Designing a minibinder against a radical SAM protein

A phenylalanine on one of the target's helices is the landmark of this site, with an aspartate one turn away and a strand alongside. The target is a radical SAM protein from Acidaminococcus fermentans, or possibly one domain of it, and the binder is a 75-residue minibinder. All structures and outcomes here come from computation, not measurement.

Target sequence: MGDFLKRNINTIFLMLGNGCNMNCRYCLQHPLVEKSLSGHVNPDVYRFIRQVVDENDDKTELGLHFYGGEPLIYFPLMKEIIGKLKDVKGIRFSTISNGKAITDEMVELFNSLPLYVCISWDGYNVLQTRGYDVFAKGSKTRERLLKLDHLGVSGVLSAYNYPQEACDAFQELSKDYFDIHGYPLSFNYDTIMDTGLGDKSLLDMDYDRVEREVGNMMDRYMKYRLGQGEMKFSELAFIESRF

Starting binder: MSRILKDEKILGSEVKEIKVEEDEDGNYYYVEHLIKEENGEYWLLILDAYVDEDGEVIVNVYPFELTEEEAKKLQ

Backbone model:
């Protein structure tokens, strides 16, 4: 117990405002506070962050992850927090966002820090799963997001985003990103969960298709590892994120 | 004062601390609620710490402002 508090702290998830519960375990540990509030940050948070950095060893970089419902709508708060931590070395900033609120000012700031951005995006059928495509060709959001020096994509597998089509959609986007930056787009996937919220038709997956598609990728992966074939970056990332 | 905020004195409120427990996967879990009243303003800092599957220490931080009514419910 005491040794836990003497460990290096690797990541802080900082809640900026109104958000969905992202981890049921910690929600069960907050039974007396039923709401997220936006716009105001307890100033003791800076004292805590500084203490973590001071107590971590010199080799440990602290991940400071901006969190909440949609973090980008709290950009003024983000700027304030970053500004108050400007004298602190060893912080790696990051966020997960739907990307819809991205502005040119955000791109400039995020590239200067840097701040690592992961976009929630479900590939070809993202309009059906999320109602908006931030990577739609010709859109301002696409143009801005692809200018980010440190960009990743995280999608959810569902009846509207099967493994192979998810990899194919990511591969196409990653090619455009690579043409701009000379390095690949980061990639991650989660499996759909029944939260009791949202569209239940997303849960109605053809599991024979899932097994076939993952099996085909595993066969290509095994050949690739034996030096007997090529594998797309998206498929390699997909298989390795699962294991 | 809590070991996470070991040099910080909380004004006007009692520190509420939940004992660290090991979950079914052997991960440690620690939650601390720090409530402070200062100049008519009420502040909550929730620190929800655990060790993930890769051995990395993660802290979820909820740096809330409270209304007086909310602060009374938590005391």
């Amino acid at each position: 117990m005491g040794d836990f508090l003497k460990r290096n702290i690797n990541t802080i998830f900082l809640m900026l405002g109104n958000g969905c519960n992202m981890n049921c375990r910690y929600c069960l540990q907050h039974p007396l506070v039923e709401k997220s509030l936006s716009g105001h940050v307890n100033p003791d948070v800076y004292r805590f962050i500084r203490q973590v950095v001071d107590e971590n060893d010199d080799k440990t970089e602290l991940g400071l992850h901006f969190y909440g419902g949609e973090p980008l709508i709290y950009f003024p708060l983000m700027k304030e927090i970053i500004g108050k931590l400007k004298d602190v070395k060893g912080i790696r900033f990051s966020t997960i966002s739907n990307g819809k609120a991205i502005t040119d000012e955000m791109v400039e700031l995020f590239n200067s820090l840097p701040l690592y951005v992961c976009i929630s995006w479900d590939g070809y059928n993202v309009l059906q799963t999320r109602g908006y495509d931030v990577f739609a060709k010709g859109s301002k959001t696409r143009e801005r997001l692809l200018k980010l020096d440190h960009l990743g994509v995280s999608g959810v597998l569902s009846a509207y985003n099967y493994p192979q089509e998810a990899c194919d959609a990511f591969q196409e986007l990653s090619k455009d990103y690579f043409d701009i930056h000379g390095y690949p787009l980061s990639f991650n996937y989660d499996t759909i969960m029944d939260t009791g919220l949202g569209d239940k038709s997303l849960l109605d997956m053809d599991y024979d298709r899932v097994e076939r598609e993952v099996g085909n990728m595993m066969d290509r992966y095994m050949k690739y590892r034996l030096g007997q074939g090529e594998m797309k970056f998206s498929e390699l990332a997909f298989i390795e994120s699962r294991f | 004062m809590s070991r996470i905020l070991k040099d910080e004195k909380i004004l006007g409120s009692e520190v509420k601390e939940i004992k660290v427990e090991e979950d079914e996967d052997g991960n440690y879990y620690y939650v601390e609620h720090l409530i402070k009243e200062e100049n008519g303003e009420y502040w909550l800092l929730i620190l929800d710490a655990y060790v993930d599957e890769d051995g990395e220490v993660i802290v979820n931080v909820y740096p809330f402002e409270l209304t007086e009514e909310e602060a009374k419910k938590l005391q």

That phenylalanine is the target's F48. At the start, the binder's first helix packs against it, while the binder's fourth strand forms backbone hydrogen bonds with the target between N10 and M15. Each candidate makes substitutions in the current lead, initially the starting binder, and is compared with it.

Does D48H/N60R improve predicted binding? No, it is a regression. Position 48, in the binder's third strand, makes no steady contact with either residue. In the fourth strand, R60 packs against the target's F13, which N60 only grazed. However, the pose shifts, taking the binder's I4 off the target's F48 and breaking hydrogen bonds to the target's Q51 and N42, which may outweigh the gain.

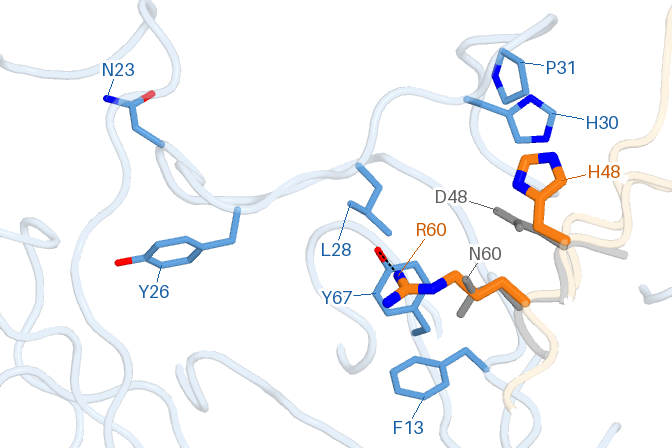
D48H/N60R near the target's F13, Y26 and H30, with old side chains in gray, new ones in orange and target residues in blue. Dashes in these pictures mark polar contacts in a single prediction; only those that persist from model to model count as bonds in the text.

If you tried V61I/F64Y, what would you anticipate? Essentially no change in predicted binding. Both sit in the fourth strand. I61 keeps valine's backbone bonds and its packing on the target's I12, L14 and F48, and also reaches V45. F64 rested on the target's M15 and V33, whereas the more polar Y64 only brushes L32, V33 and S36. A small gain and loss may cancel.

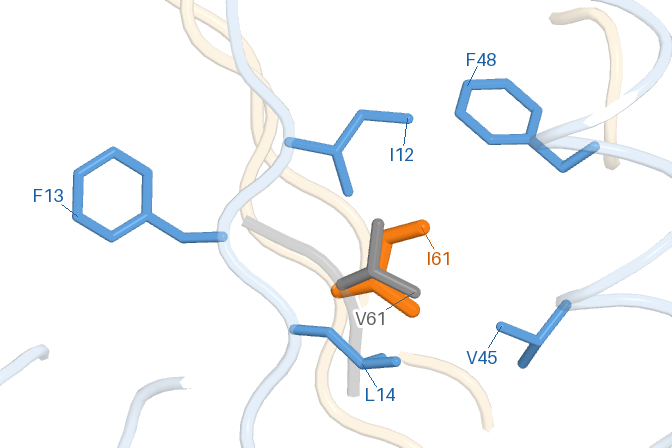
V61I among the target's I12, L14, V45 and F48.

Would you keep M1L/P63N or drop it? Keep it; predicted binding improves, and it becomes the current lead. L1, at the binder's tip, grazes the target's R7, where methionine had no steady contact. In the fourth strand, P63 packed on the target's L14, V41 and V45. N63 retains only V45 of these and hydrogen-bonds to the backbone of N42. The pose shifts, and the binder's E37 also bonds to the target's N42. Polar partners may suit this loop, though neither substitution is tested alone.

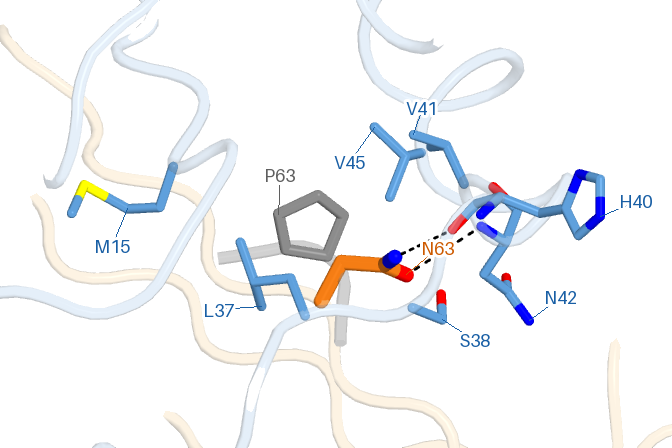
P63N beside the target's V41, N42 and V45.

Is R3Y/I46F an improvement? No, predicted binding falls sharply. Neither R3 in the first helix nor I46 in the third strand has a steady target contact, and of their replacements only Y3 even brushes the target, at L5. Elsewhere, the binder's L5 leaves the target's F48. The bulky rings may disturb the binder's own packing.

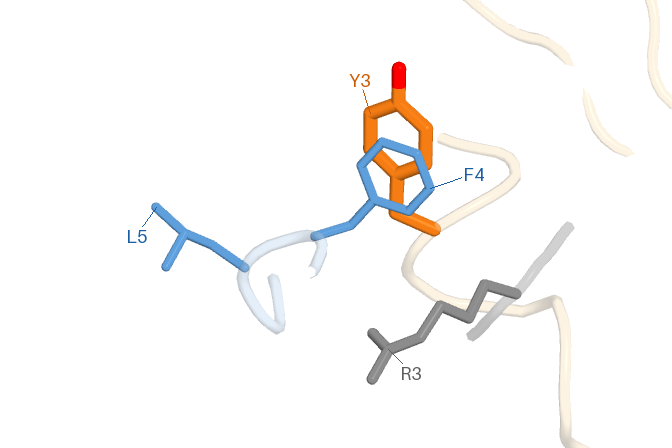
R3Y near the target's F4 and L5.

What would you expect from L44N/I46L? A large decline in predicted binding. These third-strand positions make no steady target contact before or after, and the binder's L11 moves from the target's D44 to F48. The contacts do not explain the loss, though polar asparagine in place of leucine could weaken the binder's fold.

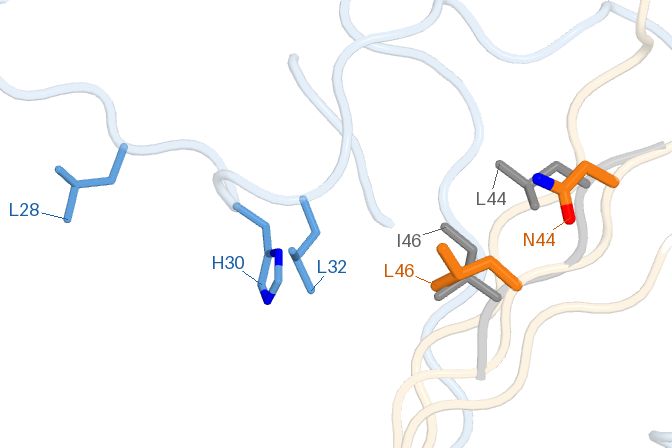
L44N/I46L near the target's L28, H30 and L32.

Would you keep or drop L44M/L47W? Drop it; predicted binding suffers badly. In the third strand, M44 gains a contact with the target's L32, and W47 packs on the target's F48 as leucine did. The binder's L11 loses its contact with the target's D44. Tryptophan may be too large here, although position 44 has also changed in both this and the previous candidate.

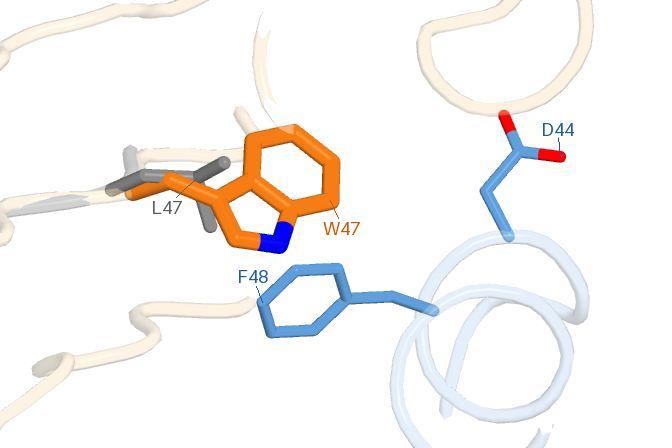
L47W beside the target's D44 and F48.

Does S13Q/D48P improve on the current lead? No, it is a predicted regression. The binder's loop residue S13 hydrogen-bonds to the target's D44, and the longer glutamine loses that bond. P48 gains packing on the target's Y26, but proline lacks the backbone NH that strands use for pairing. Either cost could be responsible.

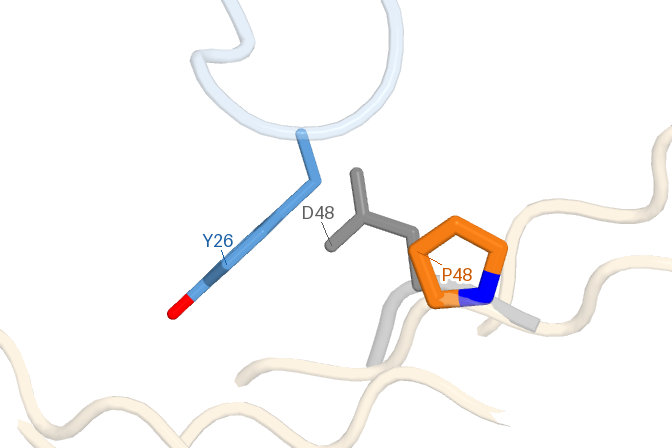
D48P next to the target's Y26.

If you tried W43Y/E56S, what would follow? A steep decline in predicted binding. In the third strand, W43 covers the target's S38, H40 and N42, while the smaller tyrosine touches only H40, adding a hydrogen bond there. In the fourth, S56 packs on the target's N10 as glutamate did. The binder's N63 also loses its hold on the target's N42 and V45, suggesting that tryptophan's broad ring supports this region.

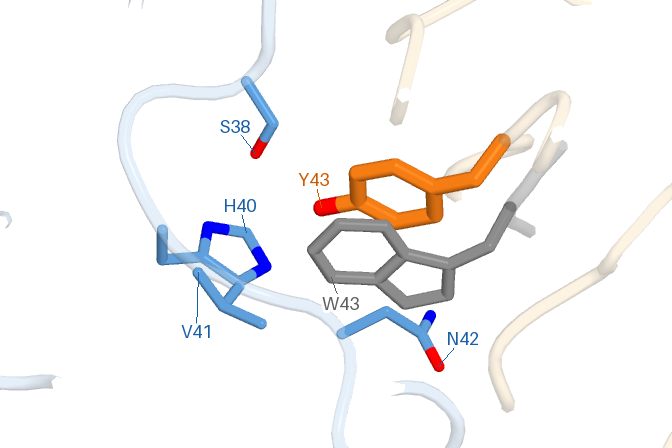
W43Y beside the target's S38, H40, V41 and N42.

Is K9V/V59K worth keeping? No; predicted binding is far worse, and no reliable pose emerges. The binder's loop residue K9 had no steady contact, but V59, in the fourth strand, packed on the target's I9 and F48. Burying a charged lysine in that hydrophobic spot is the likely problem, though without a pose this remains uncertain.

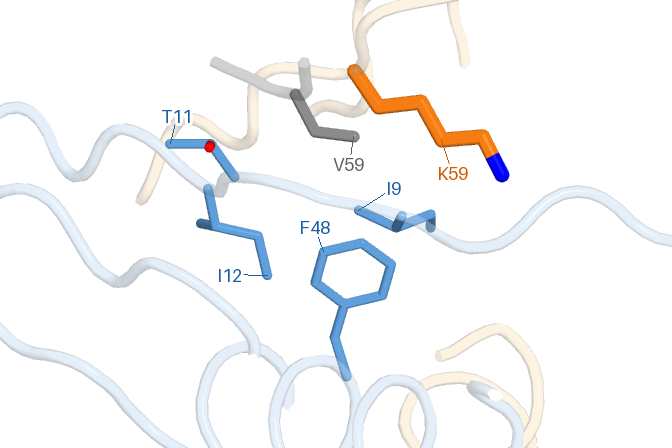
V59K laid onto the current lead's pose, near the target's I9, T11, I12 and F48.

Does I58K/V59T represent an improvement? No, it is a large predicted regression. In the fourth strand, K58 keeps isoleucine's contact with the target's F13 and adds T11. T59 preserves the backbone pairing and the contact with the target's F48, trading I9 for I12. Since the contacts largely survive, the cost may lie in placing a charge and a hydroxyl against hydrophobic surfaces.

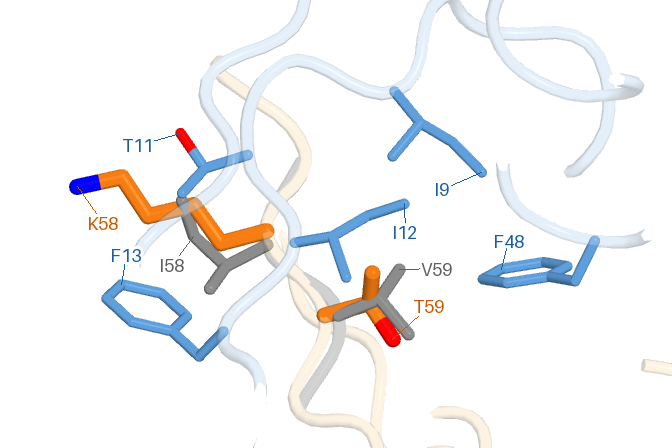
I58K/V59T against the target's I9, T11, I12, F13 and F48.

What would you anticipate from V57S/N63M? Essentially no change in predicted binding. At one end of the fourth strand, S57 keeps valine's backbone bonds to the target's N10 and T11, exchanges packing on R7 for F4, and hydrogen-bonds to the backbone of N8. At the other, M63 gives up the bond to the target's N42 but packs on V41 and V45. Both positions seem to accept polar or nonpolar solutions, unless the effects offset each other.

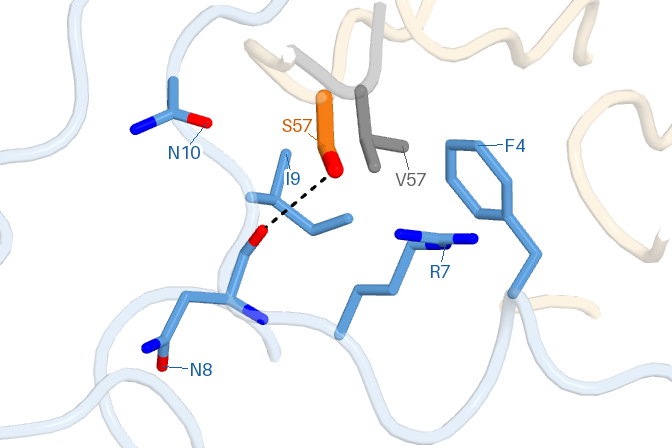
V57S among the target's F4, R7, N8, I9 and N10.

Would you keep D25S/I58F or drop it? Either way; predicted binding doesn't shift, so the current lead stays. Loop position 25 of the binder has no steady contact with either residue. F58 packs on the target's F13, as isoleucine did, and also on T11. This part of the strand appears to tolerate a larger hydrophobic group without rewarding it.

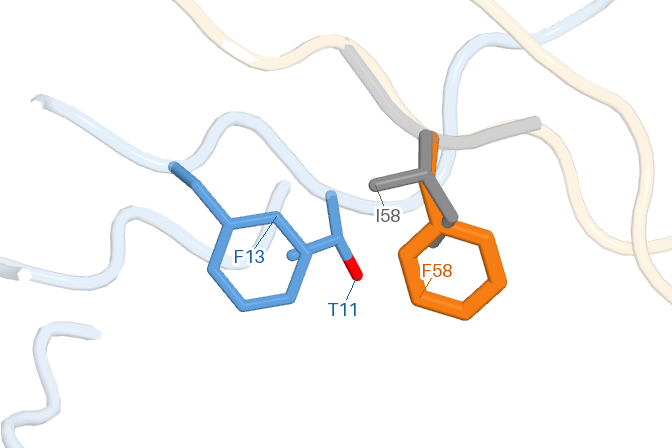
I58F against the target's T11 and F13.

Is S13E/I58P an improvement? No, predicted binding drops heavily. E13 loses serine's hydrogen bond to the target's D44 and puts a negative charge in the loop facing that acid. P58 still touches the target's F13, but proline probably distorts the pairing strand. The pose shifts, and the binder's L5 leaves the target's F48.

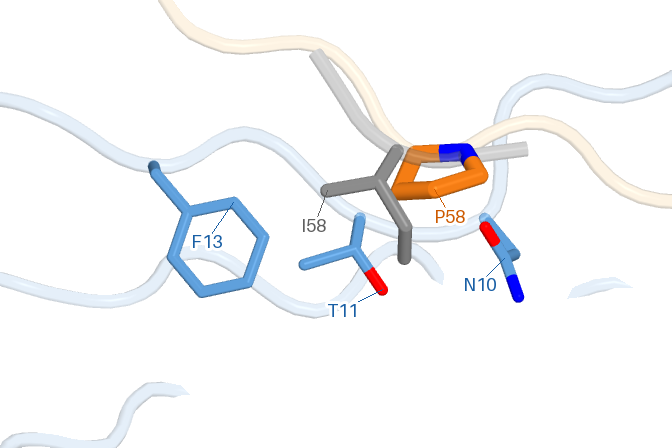
I58P beside the target's N10, T11 and F13.

If you tried E8K/E56Q, what would you expect? An improvement in predicted binding, making this the current lead. E8, in the first helix, had no steady contact in the previous lead. K8 packs along the target's F48, Q51 and V52 and forms a salt bridge with E55, a natural fit for a long hydrocarbon chain with a positive tip. Q56 keeps the packing on the target's N10 and adds a hydrogen bond to it. Either substitution, or both, may contribute.

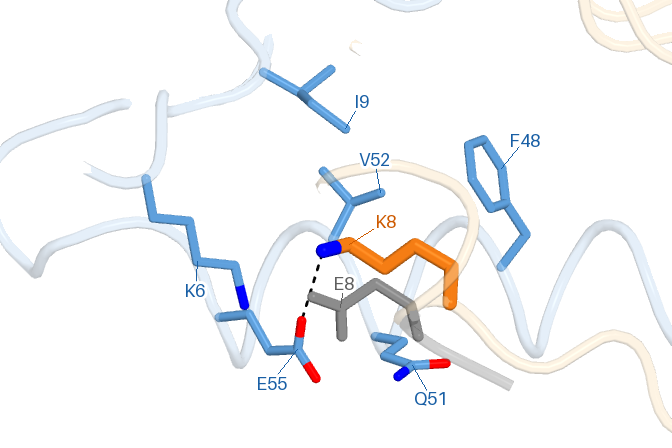
E8K among the target's F48, Q51, V52 and E55.

Would you keep or drop K9F/N60F? Keep it; predicted binding improves, and it takes over as the current lead. By now the binder's K9 has a backbone hydrogen bond to the target's Q51, and F9 trades it for packing on F48. In the fourth strand, F60 packs on the target's F13 and Y67, where asparagine only grazed F13. Arginine reached F13 too, in a candidate that fared worse, so pairing ring with ring may matter more than contact alone.

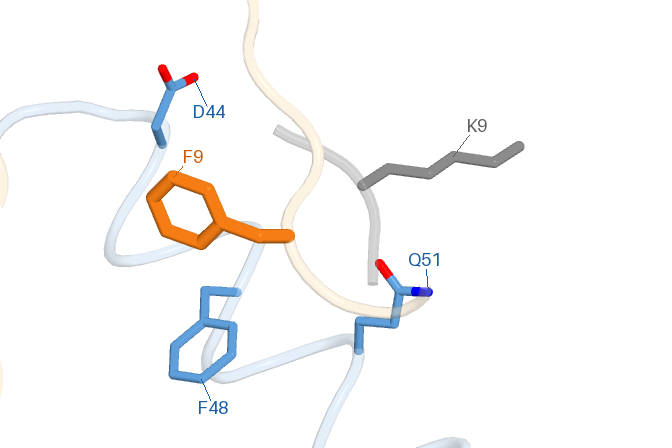
K9F near the target's D44, F48 and Q51.

Does V61L/Y62F improve predicted binding? No, it is a large regression. L61 keeps the fourth strand's backbone bonds and adds the target's I12 and F48 to valine's L14 and V45, but the binder's V59 loses its contact with that same F48. F62, lacking tyrosine's hydroxyl, stays on the target's M15 and moves from C27 to M22 and N23. Isoleucine seemed acceptable at 61 earlier, so leucine's different branching or the missing hydroxyl may be the cause.

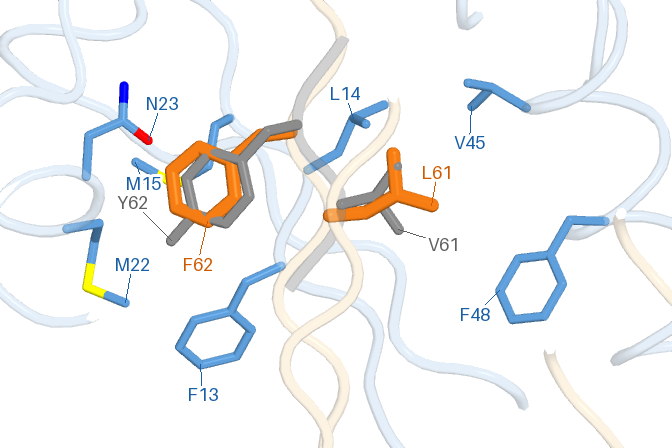
V61L/Y62F near the target's L14, M15, M22, N23, V45 and F48.

What outcome would you anticipate for G26A/N27I? A large decline in predicted binding. Both original loop residues graze the target's R7, and neither replacement makes a steady contact. Such faint contacts hardly explain the loss. Glycine and asparagine readily adopt the backbone angles of tight turns, so the binder's loop may be strained without them.

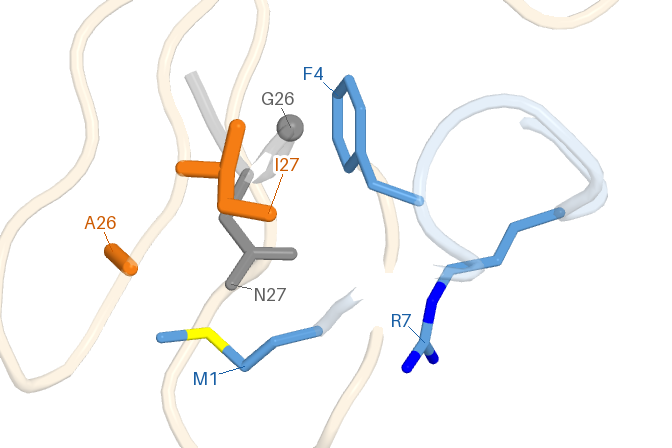
G26A/N27I near the target's M1, F4 and R7.

Would you keep I10S/E65K? Drop it; predicted binding suffers. The binder's loop residue I10 packs on the target's Q51, whereas the small serine only skims D44, R47 and Q51. In the fourth strand, E65 hydrogen-bonds to the target's S38 and, through the backbone, to K35. K65 merely rests on S38, and its charge may be unwelcome near the target's lysine.

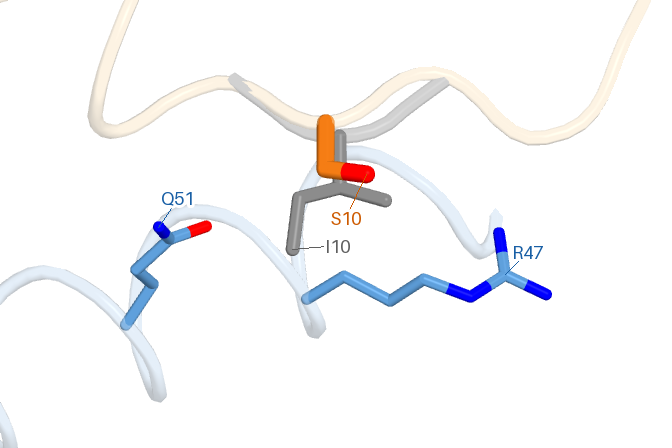
I10S beside the target's R47 and Q51.

The best design overall carries M1L/E8K/K9F/E56Q/N60F/P63N. It is predicted to bind far better than the starting binder, and its interface is modelled with confidence.

Final binder: LSRILKDKFILGSEVKEIKVEEDEDGNYYYVEHLIKEENGEYWLLILDAYVDEDGQVIVFVYNFELTEEEAKKLQ

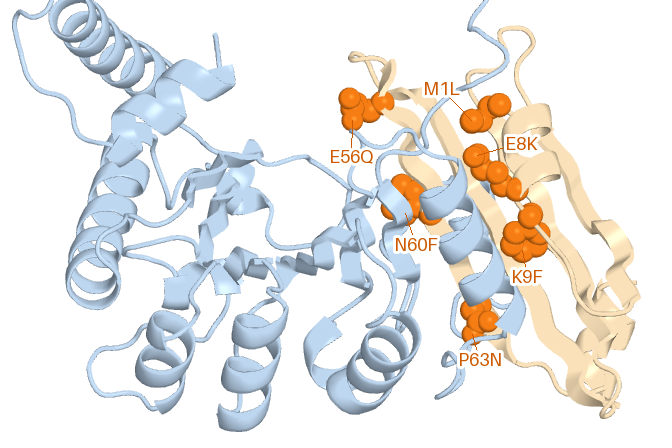
The final complex, with the target in pale blue, the binder in pale orange and the side chains that differ from the start as orange spheres.

The predictions favor a binder strand that pairs with the target's backbone from N10 to M15, through binder positions 57, 59 and 61. On one face, they favor compact hydrophobic side chains: valine at 59 against the target's I9 and F48, and valine or isoleucine at 61 against L14 and V45. On the other, they favor isoleucine or phenylalanine at 58 and phenylalanine at 60, covering the target's F13 and Y67, with tyrosine retained at 62.

Around the target's F48, the favored binder has L5, F9 and a lysine at 8 that reaches the target's E55. At the edges, it offers Q56 to the target's N10, and W43, N63 and E65 to the target's loop from K35 to N42, though methionine also seems tolerated at 63.

Because the substitutions come in pairs, these preferences are inferences. The predictions argue against lysine or proline at binder position 58, polar or charged residues at 59, and shrinking W43. They also favor leaving the binder's L44, I46, L47 and its G26 and N27 loop alone, since even residues with little target contact may hold the interface in shape.